User: A methionine on one strand of my target, a putative endonuclease from Bacillota, sits amid the site covered by a designed nanobody.

The target is: MKTKHYIYILECSDKTLYTGYTNDLENRLKAHNEGKGAKYTKSRLPVKMVYSETFDDKKEAMSREWFIKHRLTREEKLELIKKGKPL

The starting binder is: EVQLLESGGGEVQPGGSLRLSCAASGFSFSISRMSWYRQAPGKQREWVSHITLGDYTDYAESVKGRFTISRDNAKNTLYLQMSSLRAEDTAVYYCARSFGYSSSSPDVWGQGTLVTVKP

The two are predicted to dock like this:
């Protein structure tokens, strides 16, 4: 399988949202729920993957991750999750 | 190997109901966006419905209120409950996977199951 790049949103146990990047969605979700993912999610387990986007280009994926983290409100992130696609 | 296998197609009378199933294997079903498409004879394949990772659903206007998409992550199975069937619903129905949202077509397709609505 050719390497794909993903951004994803997790819903944490406290209902907060975490945005990340990976090249392996399944493995990354396991890592988070094992407490090996990120400091933020480690104290907020379990986490559920509720949104993702796929890219062929790593820089594009990382740019999208940055945009979601820094330019979208919580309400806009929830709309992404509900639609299951970019707005 | 990633596989999708549709079943449940057949002949029904107008106004009838069918439930289609799609058995999935070889991938993480619960974190995939799953869709149904259909192709009527002589026409292009068209989107029918999808279900997101967060279990939100959407439908083509032509099937809203009549079709319901759902899934059972424990059984790795996608469903399409069809009711109030009409002649124009006659088509080969395809199960499809996108791994998260993609800008284009799904990346895995089943072989399809035929639904025929006859008087």
């Amino acid at each position: 399988m050719k390497t794909k790049h993903y951004i994803y949103i997790l819903e944490c146990s406290d209902k907060t949202l975490y945005t990340g990047y990976t090249n392996d969605l399944e493995n990354r979700l396991k890592a988070h729920n094992e407490g090996k993912g990120a400091k933020y999610t480690k104290s907020r387990l379990p986490v559920k993957m509720v949104y993702s986007e796929t890219f062929d280009d790593k820089k594009e994926a990382m740019s999208r991750e940055w945009f979601i983290k820094h330019r979208l409100t919580r309400e806009e992130k929830l709309e992404l999750i509900k639609k299951g696609k970019p707005l | 190997e990633v596989q999708l296998l549709e079943s449940g197609g057949g002949e029904v009378q107008p106004g009838g109901s069918l439930r289609l199933s799609c058995a999935a294997s070889g991938f993480s079903f619960s974190i995939s966006r799953m869709s149904w498409y259909r192709q009527a004879p002589g026409k292009q394949r068209e989107w029918v419905s999808h279900i997101t990772l967060g279990d939100y659903t959407d439908y083509a206007e032509s099937v809203k209120g009549r079709f319901t998409i759902s899934r059972d992550n424990a059984k790795n199975t996608l469903y399409l409950q069809m009711s109030s069937l009409r002649a124009e619903d006659t088509a080969v129905y395809y199960c499809a996977r996108s791994f998260g949202y993609s800008s284009s077509s799904p990346d895995v397709w089943g072989q399809g199951t035929l639904v025929t609505v006859k008087p």

How do they meet?

Expert: That is target Met49, touched by binder Ile31 in CDR1 and Leu53 in CDR2, while CDR3 pairs its backbone with target Ser52 and Thr54. Numbering is sequential, with no antibody scheme. The structures, and every verdict on whether binding rises, falls or holds, are computed rather than measured. Each mutant is built on and compared with the reference, the best design so far.

User: What does Ser28Asn/Ile31Val do in CDR1?

Expert: It is expected to make little difference, so the reference stays. Asn28 still touches target Glu26 but loses serine's hydrogen bond to it. Val31 keeps isoleucine's contacts with target Leu25, Glu26 and Met49 and adds Leu29.

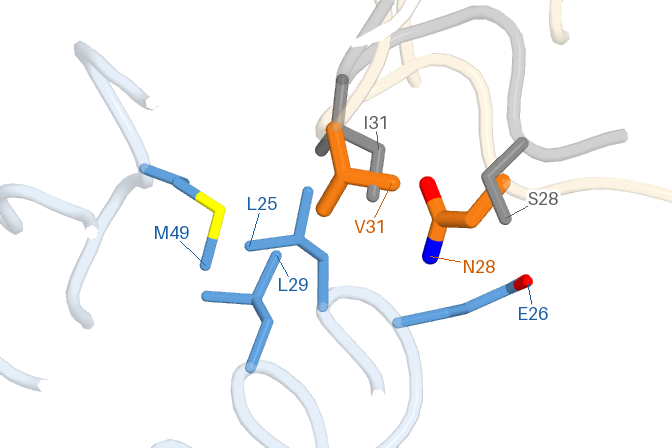
Ser28Asn/Ile31Val is shown with old side chains gray, new ones orange, and target Leu25, Glu26, Leu29 and Met49 blue. Only one of the repeated predictions is pictured each time, with dashes for its possible hydrogen bonds; some don't hold up in repeat predictions, and the text doesn't count them.

User: And Leu53Trp in CDR2?

Expert: This replacement is expected to hurt. Leucine lies against target Met49, Val50 and Tyr51, whereas the mutant cannot be placed reliably. The indole ring may be too bulky for that stretch of strand.

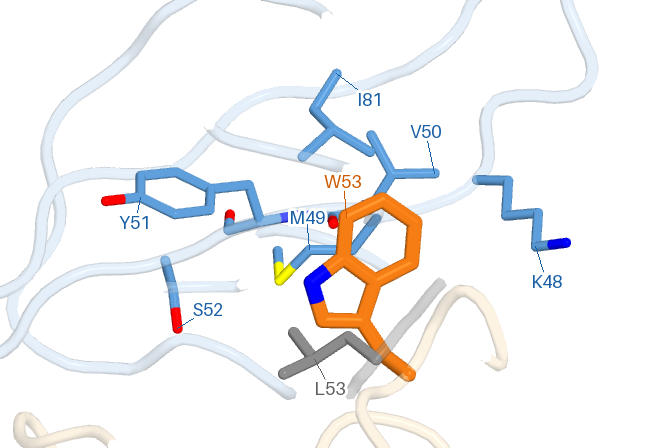
Leu53Trp is overlaid on the reference pose beside target Met49, Val50 and Tyr51.

User: What about Thr52Gln/Gly54Phe in the same loop?

Expert: The pair is expected to hurt. Binder Thr52 only grazes target Ile81 through Gly84, and Gly54 grazes target Val50. With both enlarged, no dependable binding arrangement emerges. Crowding is plausible, but neither replacement can be blamed separately.

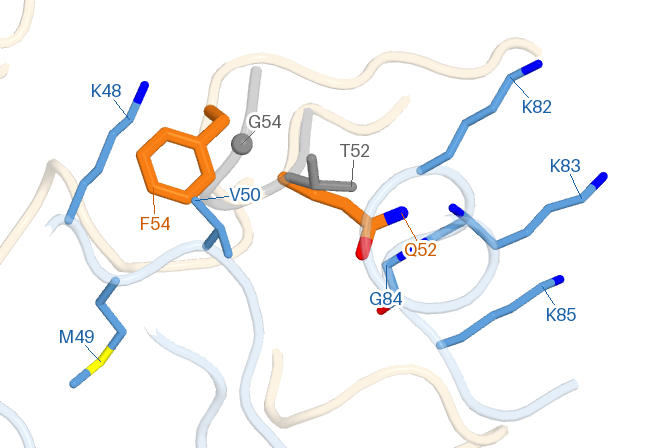
Thr52Gln/Gly54Phe is overlaid on the reference pose near target Val50, Lys82, Lys83 and Gly84.

User: How does Arg33Tyr/Ser102Gly fare?

Expert: It is expected to help, and becomes the reference. In CDR1, Arg33 hydrogen-bonds to the backbone of target Gly84; Tyr33 instead rests against that glycine and bonds to the backbone of target Ser52. In CDR3, Ser102 has no lasting contact, while Gly102 brushes target Thr54. A ring tipped with a hydroxyl may suit exposed backbone, though this pair alone cannot assign the credit.

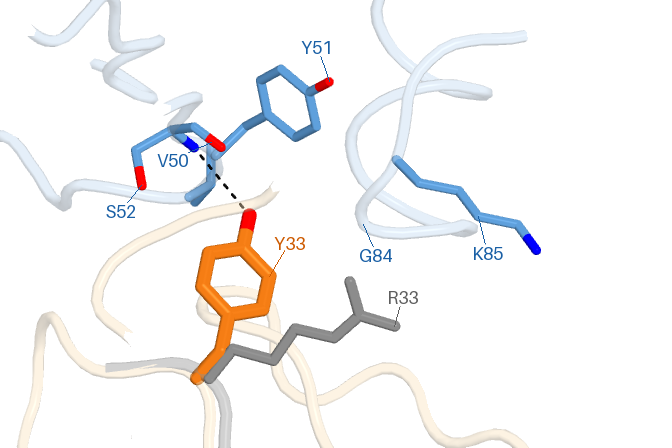
Arg33Tyr appears with target Tyr51, Ser52 and Gly84.

User: What comes of Tyr33Asn/Gly54Val?

Expert: Predicted binding holds about level, and neither replacement is kept. Asn33 loses the bond to target Ser52 and scarcely reaches Gly84, while Val54 gains packing against target Val50 and Ile81. A loss and a gain may be cancelling.

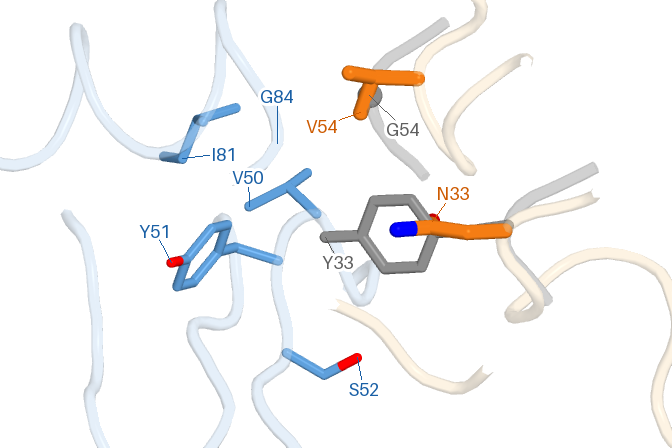
Tyr33Asn/Gly54Val is shown among target Val50, Ser52, Ile81 and Gly84.

User: And Tyr33Lys?

Expert: Lysine is expected to hurt badly. Tyrosine links target Ser52 and Gly84, but this mutant has no trustworthy placement. A flexible, charged chain is probably a poor substitute for the ring.

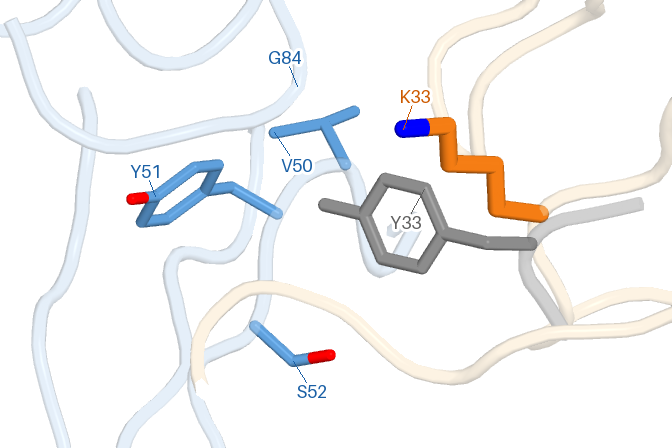
Tyr33Lys is drawn beside target Ser52 and Gly84.

User: What does Tyr33Ile/Phe99Leu do?

Expert: It is expected neither to help nor to hurt, so the reference stands. Ile33 gives up the bond to target Ser52 and only skims Gly84. In CDR3, Leu99 keeps phenylalanine's packing against target Tyr6 and Leu25 and its backbone bond to Ser52, adding one to Thr54, which may compensate.

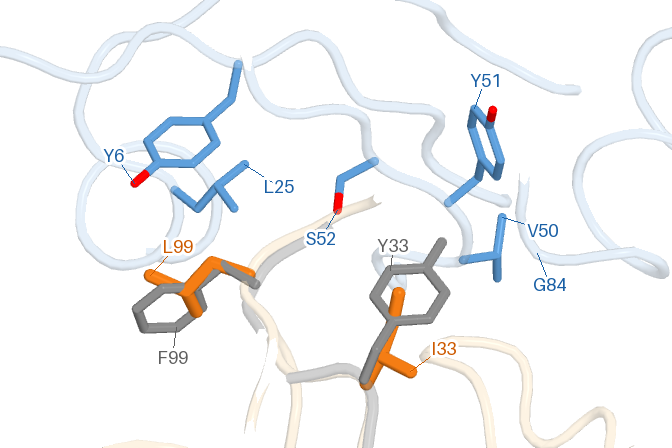
Tyr33Ile/Phe99Leu appears with target Tyr6, Leu25, Ser52 and Gly84.

User: How about Phe99Trp?

Expert: Tryptophan is expected to help and is carried forward. It still covers target Tyr6 and Leu25 and now reaches Glu26, while its backbone bond moves from target Ser52 to Thr54. Binder Ile31 also picks up target Leu29. The broader ring seems to fill this largely hydrophobic patch better.

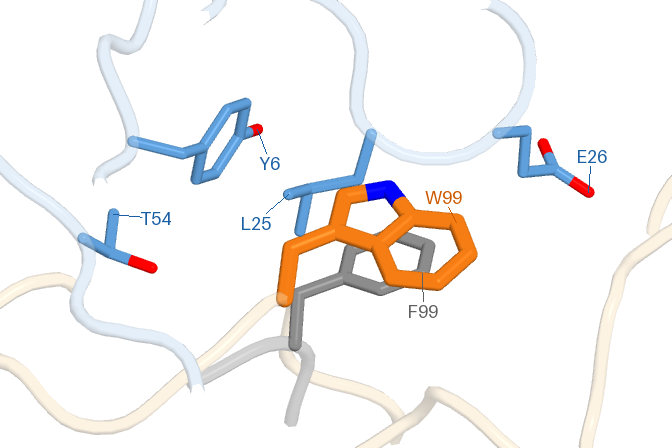
Phe99Trp is shown against target Tyr6, Leu25, Glu26 and Thr54.

User: What happens with Tyr33Arg?

Expert: Restoring arginine is expected to hurt severely. In this reference, tyrosine bonds to the backbone of target Ser52 and Gly84; with arginine, the binder's position becomes uncertain. Arginine does find a contact in the starting design, so its fit may depend on the surrounding residues.

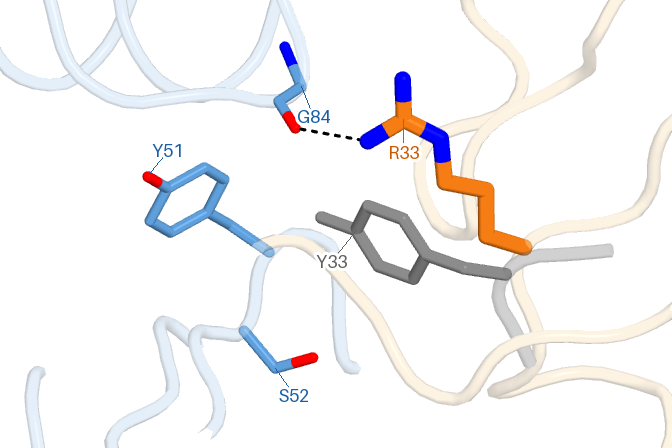
Tyr33Arg is drawn near target Tyr51, Ser52 and Gly84.

User: And Ser104Arg in CDR3?

Expert: That is expected to hurt. Serine lightly touches target Lys4, whereas arginine finds no stable partner. Bringing a positive charge near that lysine may be unfavorable.

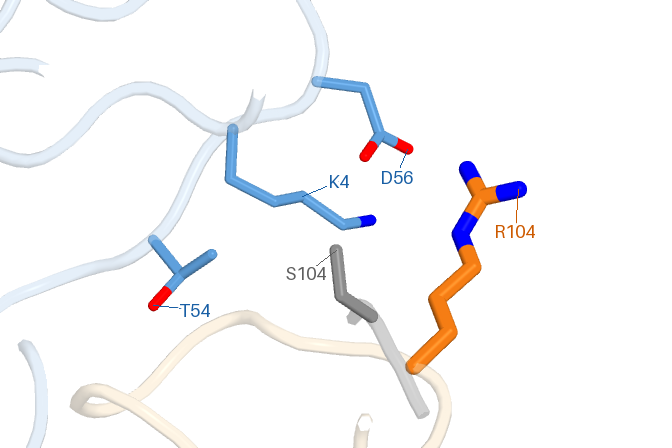
Ser104Arg appears alongside target Lys4, Thr54 and Asp56.

User: What about Gly102Tyr?

Expert: The mutant is expected to hurt binding. Where glycine just brushes target Thr54, tyrosine lies against Thr54 and Asp56 and hydrogen-bonds to the latter. Binder Asp58 also gains a salt bridge to target Lys85, although Ile31 loses target Leu29. These mostly richer contacts do not explain the decline.

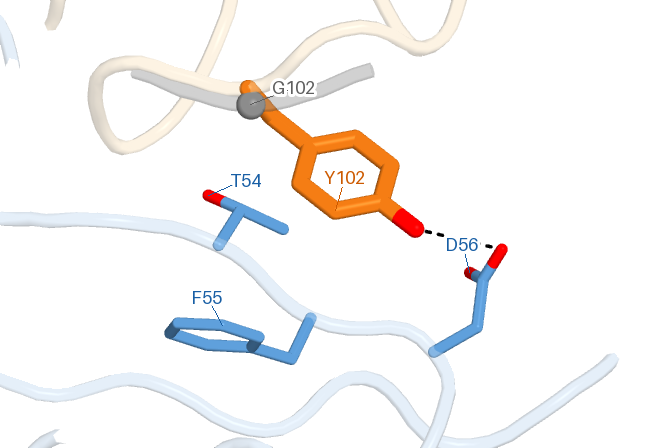
Gly102Tyr is shown by target Thr54, Phe55 and Asp56.

User: How does Tyr33Arg/Leu53Phe compare?

Expert: It is expected to hurt greatly. No reliable pose remains to replace tyrosine's backbone bonds or leucine's packing along target Met49 to Tyr51. Tyr33Arg alone already does great predicted harm, so this says little about phenylalanine.

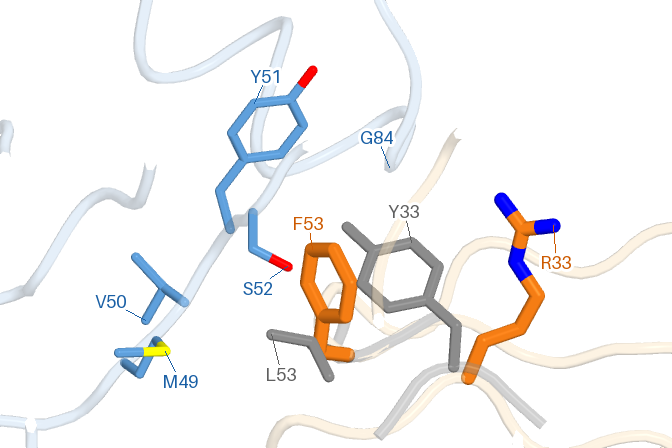
Tyr33Arg/Leu53Phe is drawn with target Met49 through Ser52 and Gly84.

User: What does Tyr101His do in CDR3?

Expert: Histidine is expected to hurt. It preserves backbone pairing with target Ser52 and Thr54 and packing against Lys85 and Pro86, even adding a bond to the Gly84 backbone. The contacts offer no clear cause; perhaps the smaller, more polar ring covers that loop less well.

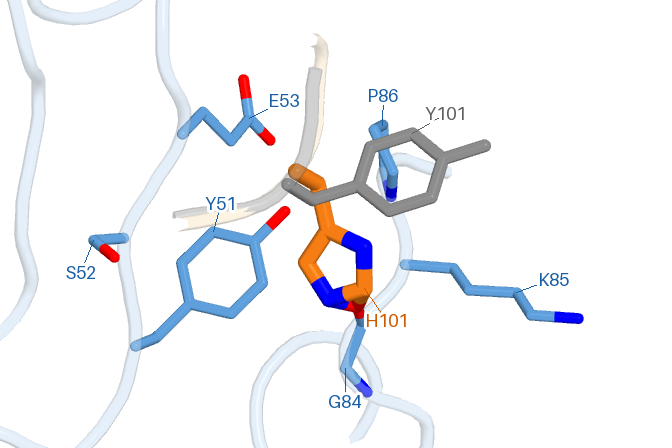
Tyr101His appears near target Ser52, Gly84, Lys85 and Pro86.

User: And Gly102Ala?

Expert: Adding this methyl group is expected to hurt. Alanine meets target Thr54 more fully than glycine does, yet, as with tyrosine, more contact brings no benefit. The loop may need glycine's backbone freedom.

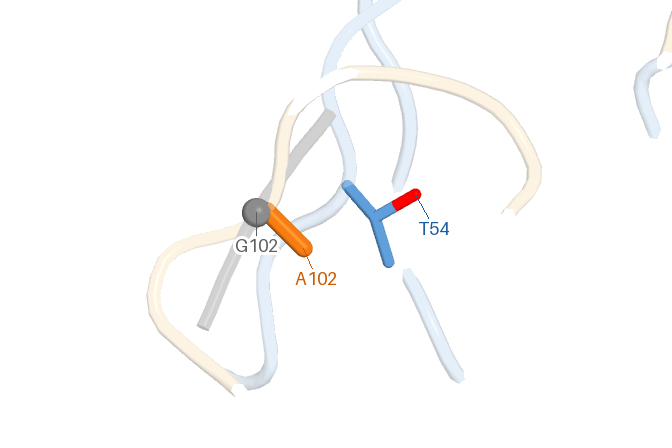
Gly102Ala is shown next to target Thr54.

User: What about Gly54Val by itself?

Expert: It is expected to help greatly, and this mutant becomes the reference. Glycine has no persistent contact here, whereas valine settles against target Val50 and Ile81, plausibly burying hydrophobic surface. CDR3 adjusts too: Ser103 bonds to target Asp56, the Trp99 backbone switches from target Thr54 to Ser52, and Tyr101 loses its pairing with that serine. The result suggests that Tyr33Asn masks valine's benefit in the earlier pair, although that mutant also lacks Trp99.

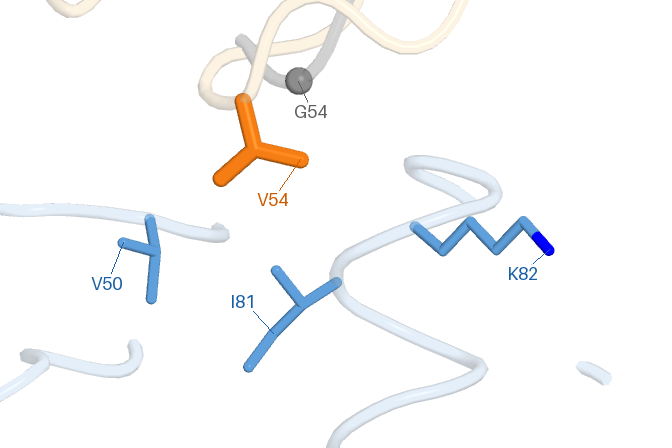
Gly54Val is drawn beside target Val50, Ile81 and Lys82.

User: How does Ile31Leu fare?

Expert: It is expected to hurt substantially. Leucine keeps target Glu26, Leu29 and Met49 but loses Leu25. Binder Tyr33 also stops packing against target Gly84, and Ser103 loses its bond to target Asp56. Since valine retains the Leu25 contact, branching close to the backbone may be what fits here.

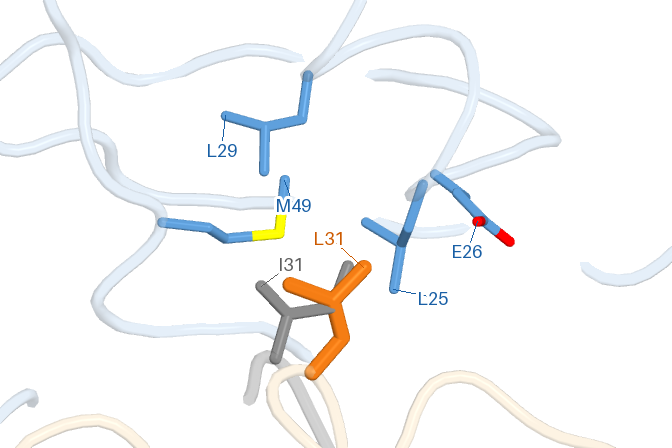
Ile31Leu appears among target Leu25, Glu26, Leu29 and Met49.

User: And Gly102Ser?

Expert: Returning to serine is expected to hurt sharply. Either residue only grazes target Thr54, but binder Ser103 and Ser104 lose their respective bonds to target Asp56 and Lys4, even as Tyr101 regains its pairing with target Ser52. Glycine probably permits a loop shape that serine, alanine and tyrosine all disfavor.

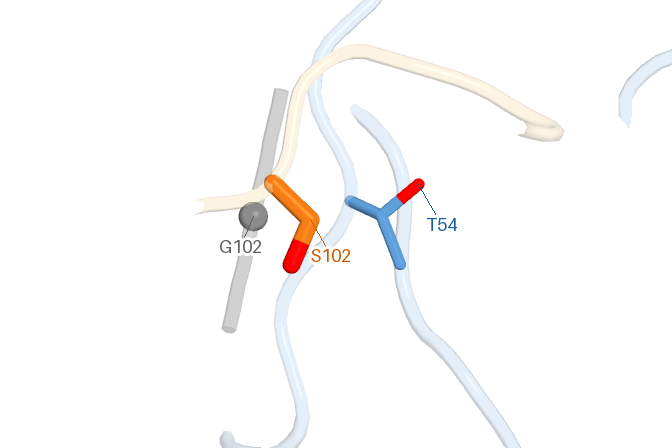
Gly102Ser is shown with target Thr54.

User: Which design is best overall?

Expert: It is Arg33Tyr/Gly54Val/Phe99Trp/Ser102Gly, predicted to bind far better than the start.

Its sequence is: EVQLLESGGGEVQPGGSLRLSCAASGFSFSISYMSWYRQAPGKQREWVSHITLVDYTDYAESVKGRFTISRDNAKNTLYLQMSSLRAEDTAVYYCARSWGYGSSSPDVWGQGTLVTVKP

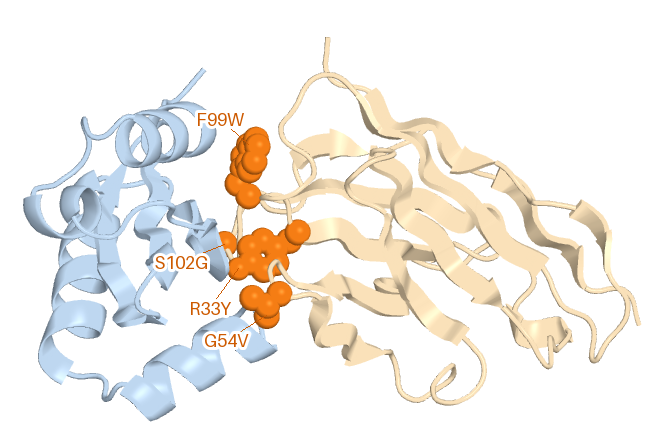
The whole final complex shows the target in pale blue and the binder in pale orange, with side chains that differ from the start as orange spheres.

User: What does this target want from a binder?

Expert: The predictions favor closely fitted hydrophobic side chains around target Met49. Binder position 31 suits a beta-branched residue such as isoleucine, reaching target Leu25. Leucine at 53 follows the target strand, valine at 54 spans target Val50 and Ile81, and tryptophan at 99 covers target Tyr6, Leu25 and Glu26.

They also favor tyrosine at binder position 33, bridging target Ser52 and Gly84, and at 101, lying against target Lys85 and Pro86. The CDR3 backbone bonds to target Ser52 and Thr54, and glycine at 102 appears to let the small polar Ser103 and Ser104 reach target Asp56 and Lys4.

In the binder, they argue against lysine or arginine in place of Tyr33, arginine at 104, tryptophan at 53, leucine at 31, histidine at 101, the Gln52/Phe54 pair, and giving up Gly102. Extra contacts alone do not ensure better predicted binding, and the shape of the loop carrying them seems to matter too.